A long, partly greasy helix ending in a cluster of charges poses a double problem: a binder must cover the nonpolar surface while compensating any charged groups it takes out of water. Such was the site on this target, a helix-turn-helix type 11 domain-containing protein.

Target sequence: MFYIDSVVSEEILLKILEEISKIRQLVEILAIDALKRDLEKVATTNERKKIWALCNGSLSTEEIAKKVNVTTRAVQIFVKELQKLDLIEFERRGYPKRKVDYVPPEWRSSLG

Starting binder, 67 residues: SIAEILLKKIREEFEEIEEFLEIILSHILRKILSSKKEQERYLREFRIWYRRNMEKIMNALEEFAKQ

In silico complex, binder last:
């Protein structure tokens, strides 16, 4: 029947989506591990850890600098280092966004 | 349609997988290659290869959904 074939194909697509999502979750875990190793080498101060936590794409480097109480140049230098590690993207110029939305839990408490 | 929604979600998962794989690959390349130019070349080649194959897969799924 015509309708039964359509339902079967949609059910198969859903199962494919579910399996791809499982693969994505596993790859995400590996990417987070790699990210943590790279991040620890450059986010060596409490100020830099706060900057990383604020790189959500919604704050300019100037706004981040005010919130952390550092110069805008200090933020720009760190963001440039993060770009070299392929950890930051820009959907809008001057608004850095973490490519992986991960902040070490202990770094979130320092924003207190 | 439901099939169109599912195909869009599948494509989005593949795009996220690409971003995560690039982070992993970039990390590995920095350990084994000293030349940033060569690192960037391999990442670019991976991106092209990945997107080409993703489009092939998505085209096949779209044809399957039309049956």
């Amino acid at each position: 029947m015509f309708y039964i074939d359509s339902v079967v194909s949609e059910e198969i697509l859903l199962k494919i989506l579910e399996e791809i999502s499982k693969i994505r979750q596993l790859v995400e875990i590996l990417a987070i591990d790699a990210l943590k190793r790279d991040l620890e080498k450059v986010a060596t101060t409490n100020e830099r850890k706060k900057i990383w936590a604020l790189c959500n794409g919604s704050l300019s480097t100037e706004e981040i600098a005010k919130k952390v109480n550092v110069t805008t140049r200090a933020v720009q230098i760190f963001v440039k280092e993060l770009q070299k590690l392929d950890l930051i993207e820009f959907e809008r110029r001057g608004y850095p966004k973490r490519k992986v939305d991960y902040v070490p839990p202990e770094w979130r408490s320092s924003l207190g | 349609s439901i099939a169109e929604i599912l195909l869009k979600k599948i494509r989005e998962e593949f795009e996220e997988i690409e971003e995560f794989l690039e982070i992993i690959l970039s990390h590995i390349l920095r350990k084994i290659l000293s030349s940033k130019k060569e690192q960037e070349r391999y990442l670019r080649e991976f991106r092209i290869w990945y997107r080409r194959n993703m489009e092939k897969i998505m085209n096949a799924l779209e044809e399957f959904a039309k049956q």

The binder laid its first helix along the site, with support from its second. All structures were computed, and every effect described rests on a model's assessment of the interface rather than on measurement. Each candidate was made from the best design so far, the parent.

The first candidate carried H27V and R30Y. Binder His27 had hydrogen-bonded to target Asp38, while binder Arg30 formed a salt bridge with that carboxylate and bonded to the target's Leu85 backbone. With these mutations, the binder was predicted to bind far less avidly. It could no longer be placed reliably, suggesting that one or both residues anchored it.

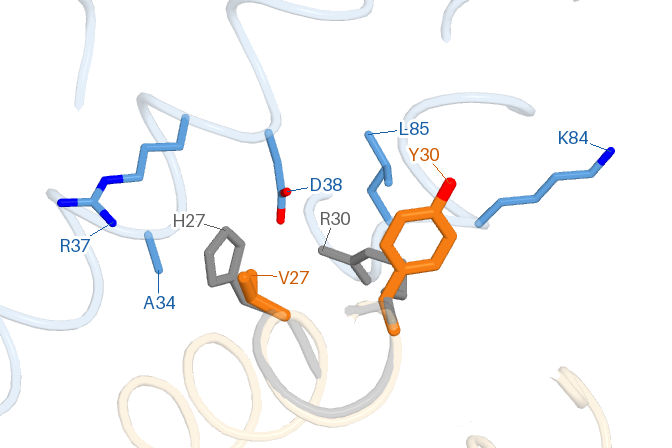
H27V and R30Y overlaid on the parent's pose near target Asp38 and Leu85, with old side chains gray, new ones orange and target residues blue. Each close-up shows one of several predicted models, with close polar atoms joined by dashes; the text goes by what most predictions agree on, which may be fewer bonds.

I10A, F20R, E22K and S26Y came together. Binder Ile10 had touched target Leu17, Phe20 had covered target Arg24, Val27, Glu28, Ala31 and Val100, and Glu22 and Ser26 lay near target Asp86. Predicted binding was sharply reduced. Arg20 paired with target Glu28 and Tyr26 reached the target's Lys84 backbone, but Ala10 only grazed the surface. Lost nonpolar packing may have outweighed the new bonds.

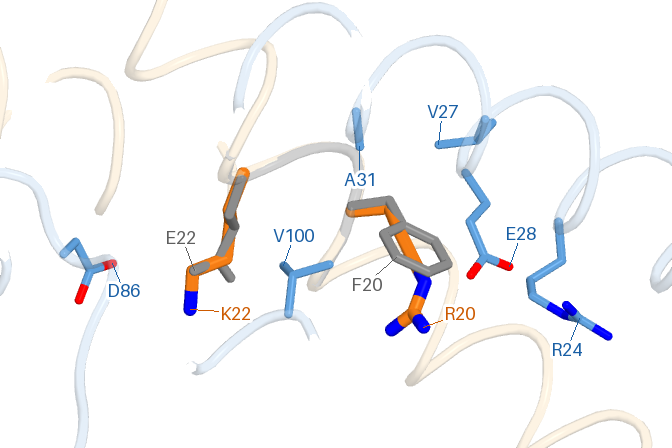
F20R and E22K with target Val27, Glu28 and Asp86.

E16L and F20L replaced a salt bridge to target Arg24 and that broadly packed ring, while I28T and K56E lay outside the interface. Next to the parent, this candidate was modelled to bind about equally well. Both leucines still leaned on the target, so neither bridge nor ring appeared essential.

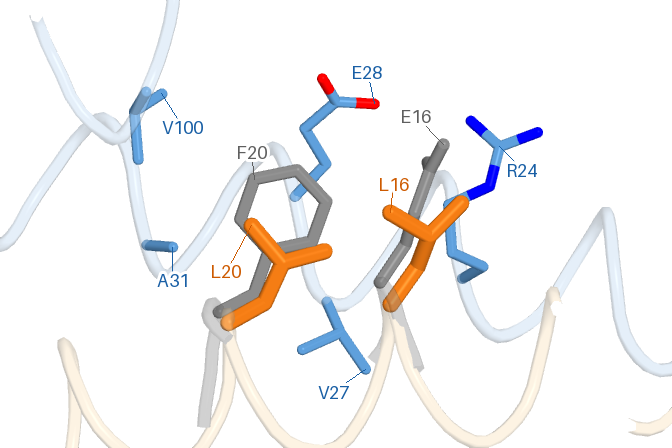
F20L and E16L with target Arg24, Val27 and Ala31.

E13W, I23L, I24M and K36W altered binder Glu13, paired with target Arg24; two isoleucines around target Ala31; and Lys36, bonded to the target's Lys84 backbone. The resulting binder was expected to bind much less avidly. Packing persisted but both polar links vanished, a plausible cause that could not be separated from the changes in shape.

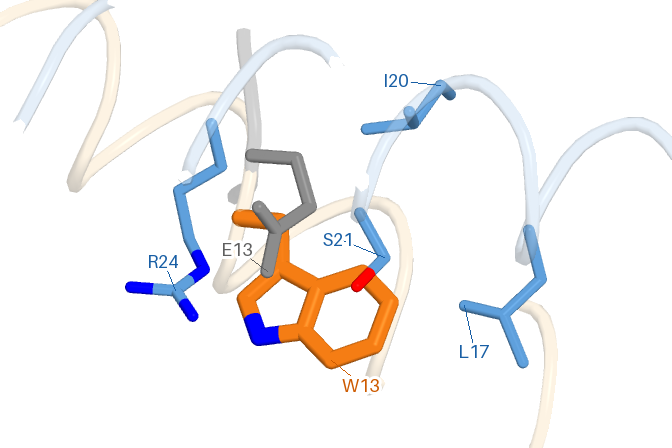
E13W with target Leu17, Ile20, Ser21 and Arg24.

I28T and L43K changed two residues without lasting target contacts. Computed binding improved, and this candidate became the parent. Binder Thr28 remained unengaged, whereas Lys43 formed a salt bridge with target Asp86, a possible source of the gain.

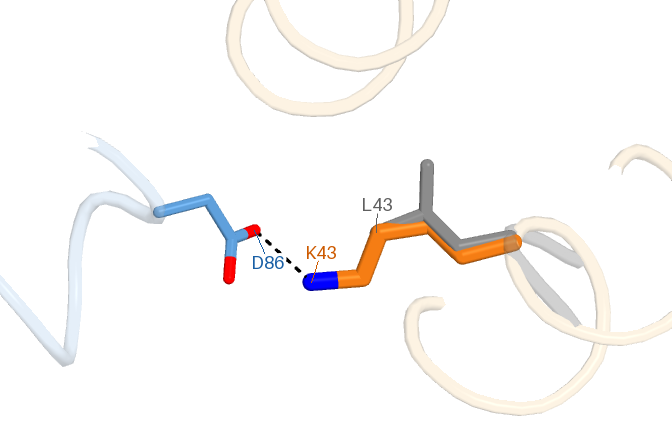
L43K with target Asp86.

F20N replaced the ring spanning target Arg24 to Val100, accompanied by the noncontacting K56E. Beside the parent, the candidate was predicted to bind worse. Binder Asn20 reached neither of those target residues and was probably too short to cover the patch.

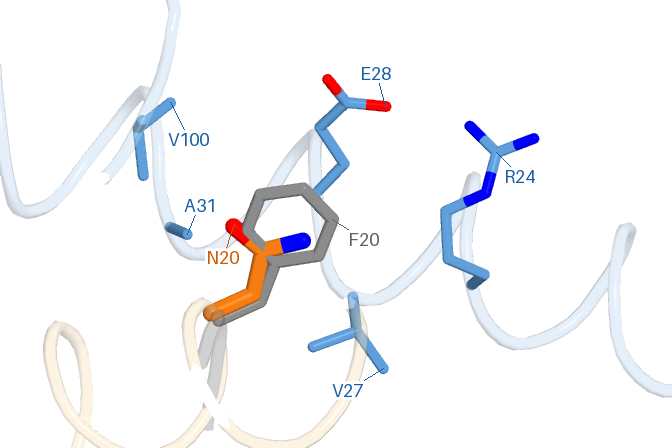
F20N with target Arg24, Glu28 and Val100.

K8R and K9E changed a free lysine and one resting on target Leu17. With both, the binder was expected to bind much as before. Binder Glu9 kept that contact, which presumably depended on methylene groups rather than charge.

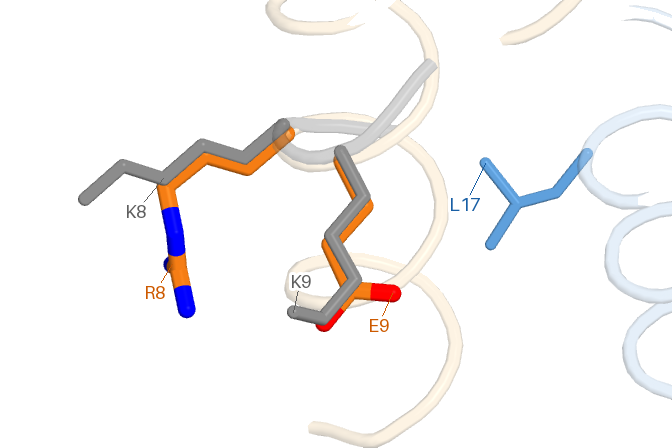
K9E and K8R with target Leu17.

I23K and I24V replaced the isoleucines covering target Leu30, Ala31 and Val100. Modelled binding was reduced. The new residues kept those neighbours, but binder Ser26 stopped pressing on target Asp86. A charge in nonpolar surroundings, or thinner packing from valine, could account for the loss.

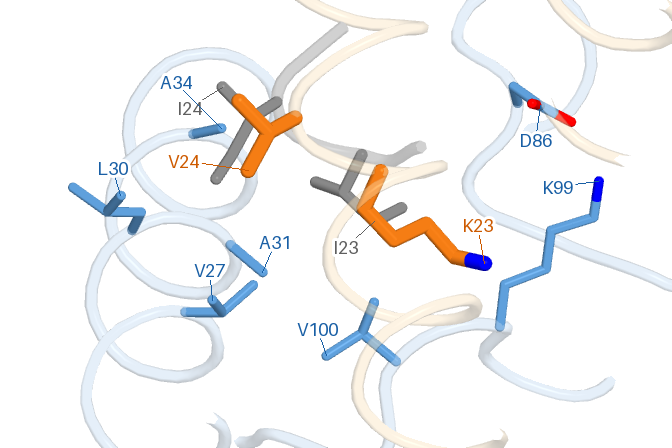
I23K and I24V with target Leu30, Ala31 and Val100.

F20R and S26R replaced the central ring and a serine hydrogen-bonded to target Asp86. Compared with the parent, the candidate bound far worse in the prediction. The arginines paired with target Glu28 and Asp86, yet binder Glu16 lost its salt bridge and binder Arg30 its backbone hydrogen bond. The new pairs seemingly came at the expense of the surrounding fit.

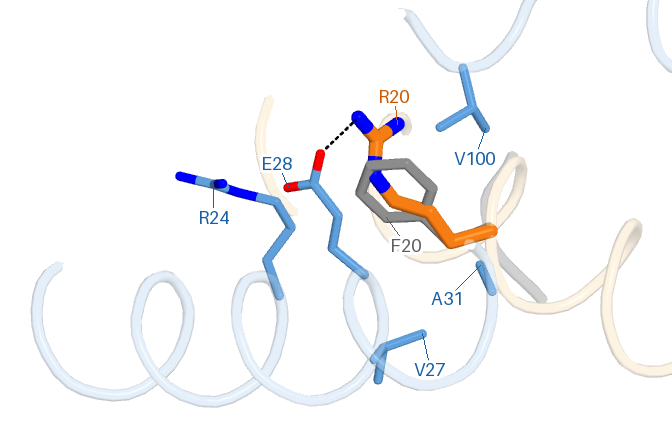
F20R with target Arg24, Glu28 and Ala31.

F14L changed a contact with target Ile20, K43L withdrew the partner of target Asp86, and I32T and N59S lay off the interface. With these, the binder was predicted to hold about as avidly as before. Binder Leu14 still met target Ile20. The bridge disappeared without evident cost, casting doubt on its role in the earlier gain.

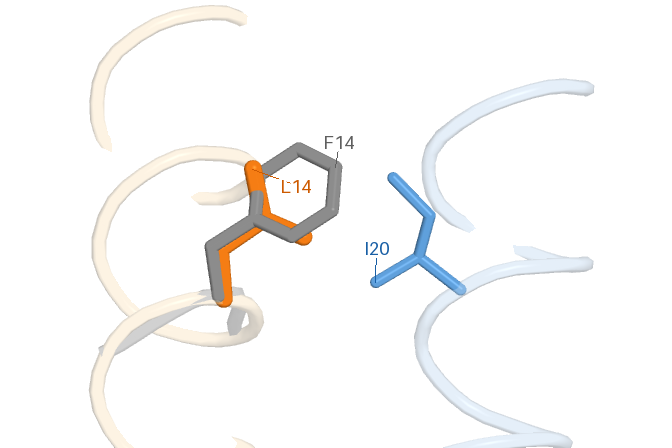
F14L with target Ile20.

E16K and I17V altered two residues against target Arg24, the glutamate through a salt bridge. Computed binding was essentially unchanged. Both replacements kept the packing, and the bridge again looked dispensable.

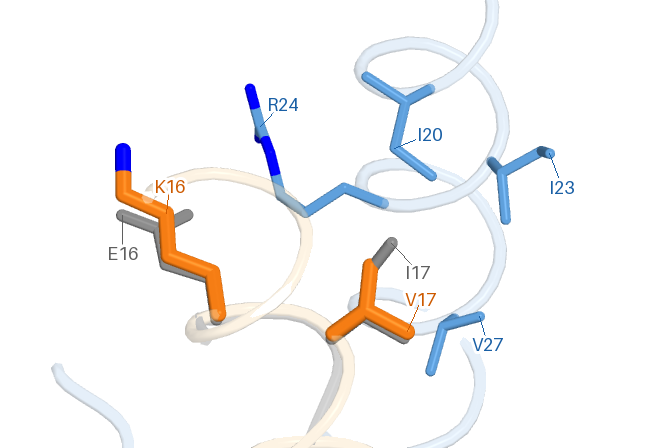
I17V and E16K with target Ile20, Arg24 and Val27.

E19K and I23V changed a glutamate near the like-charged target Glu89 and an isoleucine on target Ala31 and Val100. Next to the parent, this candidate was predicted to bind better, and it took the parent's place. Binder Lys19 now paired with target Glu89, Val23 settled against target Leu87, Lys99 and Val100, and binder Glu22 gained a bridge to target Lys99. Turning repulsion into attraction probably helped, as might the smaller side chain.

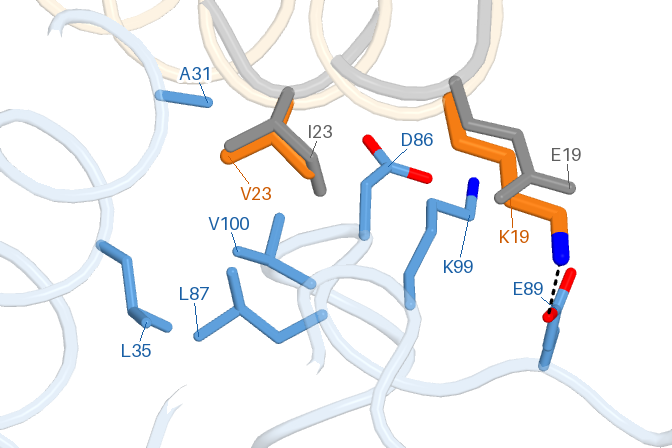
I23V and E19K with target Leu87, Glu89, Lys99 and Val100.

E16T, F20Q, K43L and I57F followed. Binder Glu16 and Phe20 had shared target Arg24, Lys43 had paired with target Asp86, and Ile57 had no lasting partner. With this set, the binder was expected to bind more avidly, and it became the parent. Thr16 and Gln20 preserved most of the earlier packing, Phe57 brushed target Ile20, and binder Ile10 and Val23 gained target Ile16 and Leu35, respectively. The helix may have seated more snugly, though no single mutation could be credited.

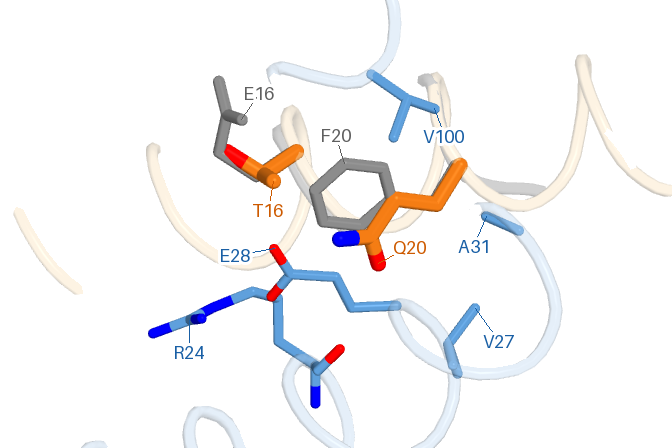
F20Q and E16T with target Arg24, Val27 and Glu28.

Q20K and I24V changed the glutamine lying across target Arg24, Val27, Glu28 and Ala31, and the isoleucine on target Leu30 and Ala31. Predicted binding fell steeply. Binder Lys20 paired with target Glu28 but left target Arg24 and Val27, while binder Val23 and Ser26 also lost contacts. As with arginine, a cation here seemed to disturb the fit, although valine may have contributed.

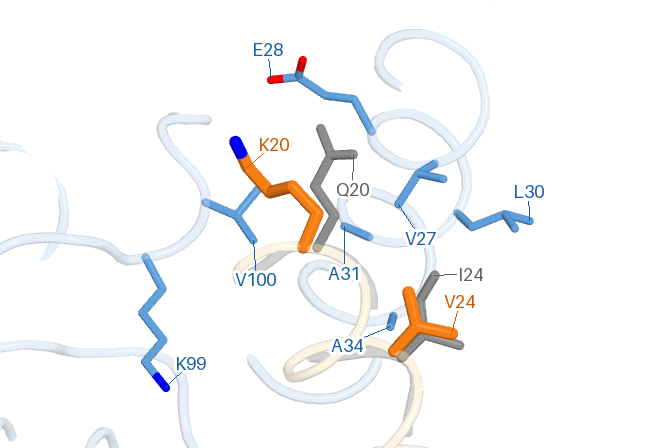
Q20K and I24V with target Val27, Glu28 and Leu30.

Q20W and L21A replaced the same glutamine and a leucine on target Val27. Against the parent, the candidate was modelled to bind about equally well. Binder Trp20 hydrogen-bonded to target Glu28 and spread onto target Ile32, Leu35 and Tyr102, while Ala21 scarcely reached the surface. Gain and loss may have cancelled.

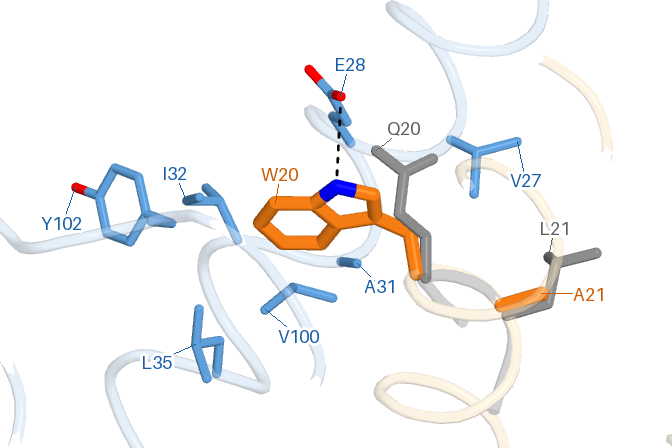
Q20W and L21A with target Val27, Glu28, Leu35 and Tyr102.

I17Q and F64I changed an isoleucine against target Arg24 and a ring on target Ser9 and Ile12. With them, the binder was predicted to bind less avidly. Binder Gln17 shifted to target Val27, and Ile64 merely skimmed target Ser9. Diminished nonpolar cover at either spot was a likely cause.

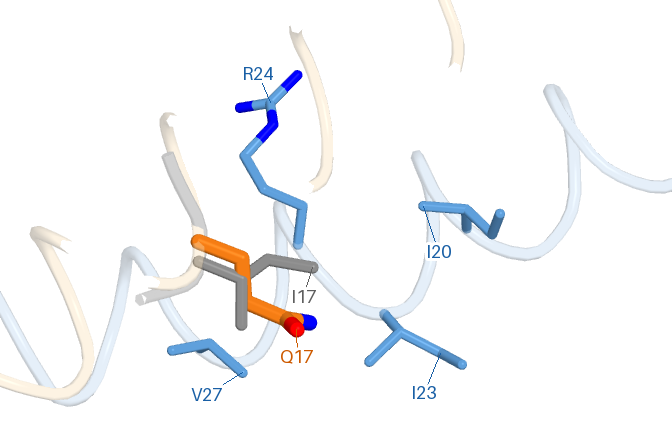
I17Q with target Arg24 and Val27.

L21F and V23F put rings in place of a leucine on target Val27 and a valine among target Leu35, Leu87 and Val100. Computed binding was greatly reduced. Binder Phe23 touched a wider area, but binder Lys19 lost target Glu89, suggesting that the added bulk displaced the helix.

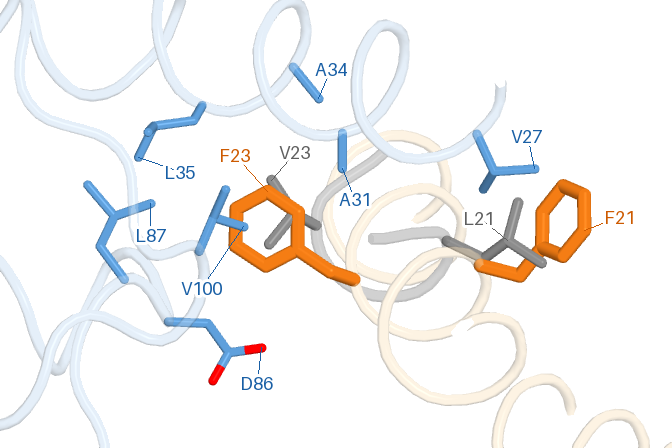
V23F and L21F with target Val27, Leu35, Leu87 and Val100.

The best design therefore carried E16T, E19K, F20Q, I23V, I28T and I57F, with position 43 back to leucine. It was predicted to bind far better than the starting binder, through a confidently modelled interface.

Final sequence: SIAEILLKKIREEFETIEKQLEVILSHTLRKILSSKKEQERYLREFRIWYRRNMEKFMNALEEFAKQ

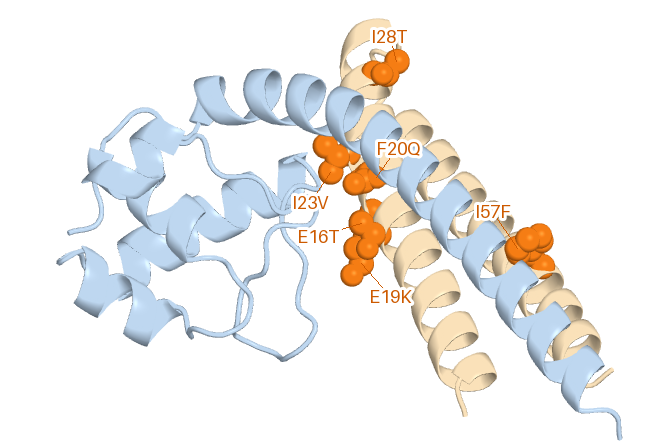
The final complex, with the target pale blue, the binder pale orange and side chains that differ from the start as orange spheres.

The predictions favored continuous nonpolar cover of the target helix, supplied by binder Leu6, Ile10, Phe14, Ile17, Leu21, Ile24 and Phe64. Around it they favored matched polar partners: binder Glu13 for target Arg24, binder Lys19 and Glu22 for target Glu89 and Lys99, and binder His27 and Arg30 for target Asp38. Binder position 20 suited an uncharged side chain with more reach than asparagine, and position 23 a compact nonpolar one, while positions 9 and 16 were permissive. Because mutations always came in groups, these assignments remained inferences. The changes to avoid were a cation at binder position 20, bulk or charge at 23, and loss of the partners of target Asp38. A new salt bridge seemed a poor bargain when it cost the surrounding fit.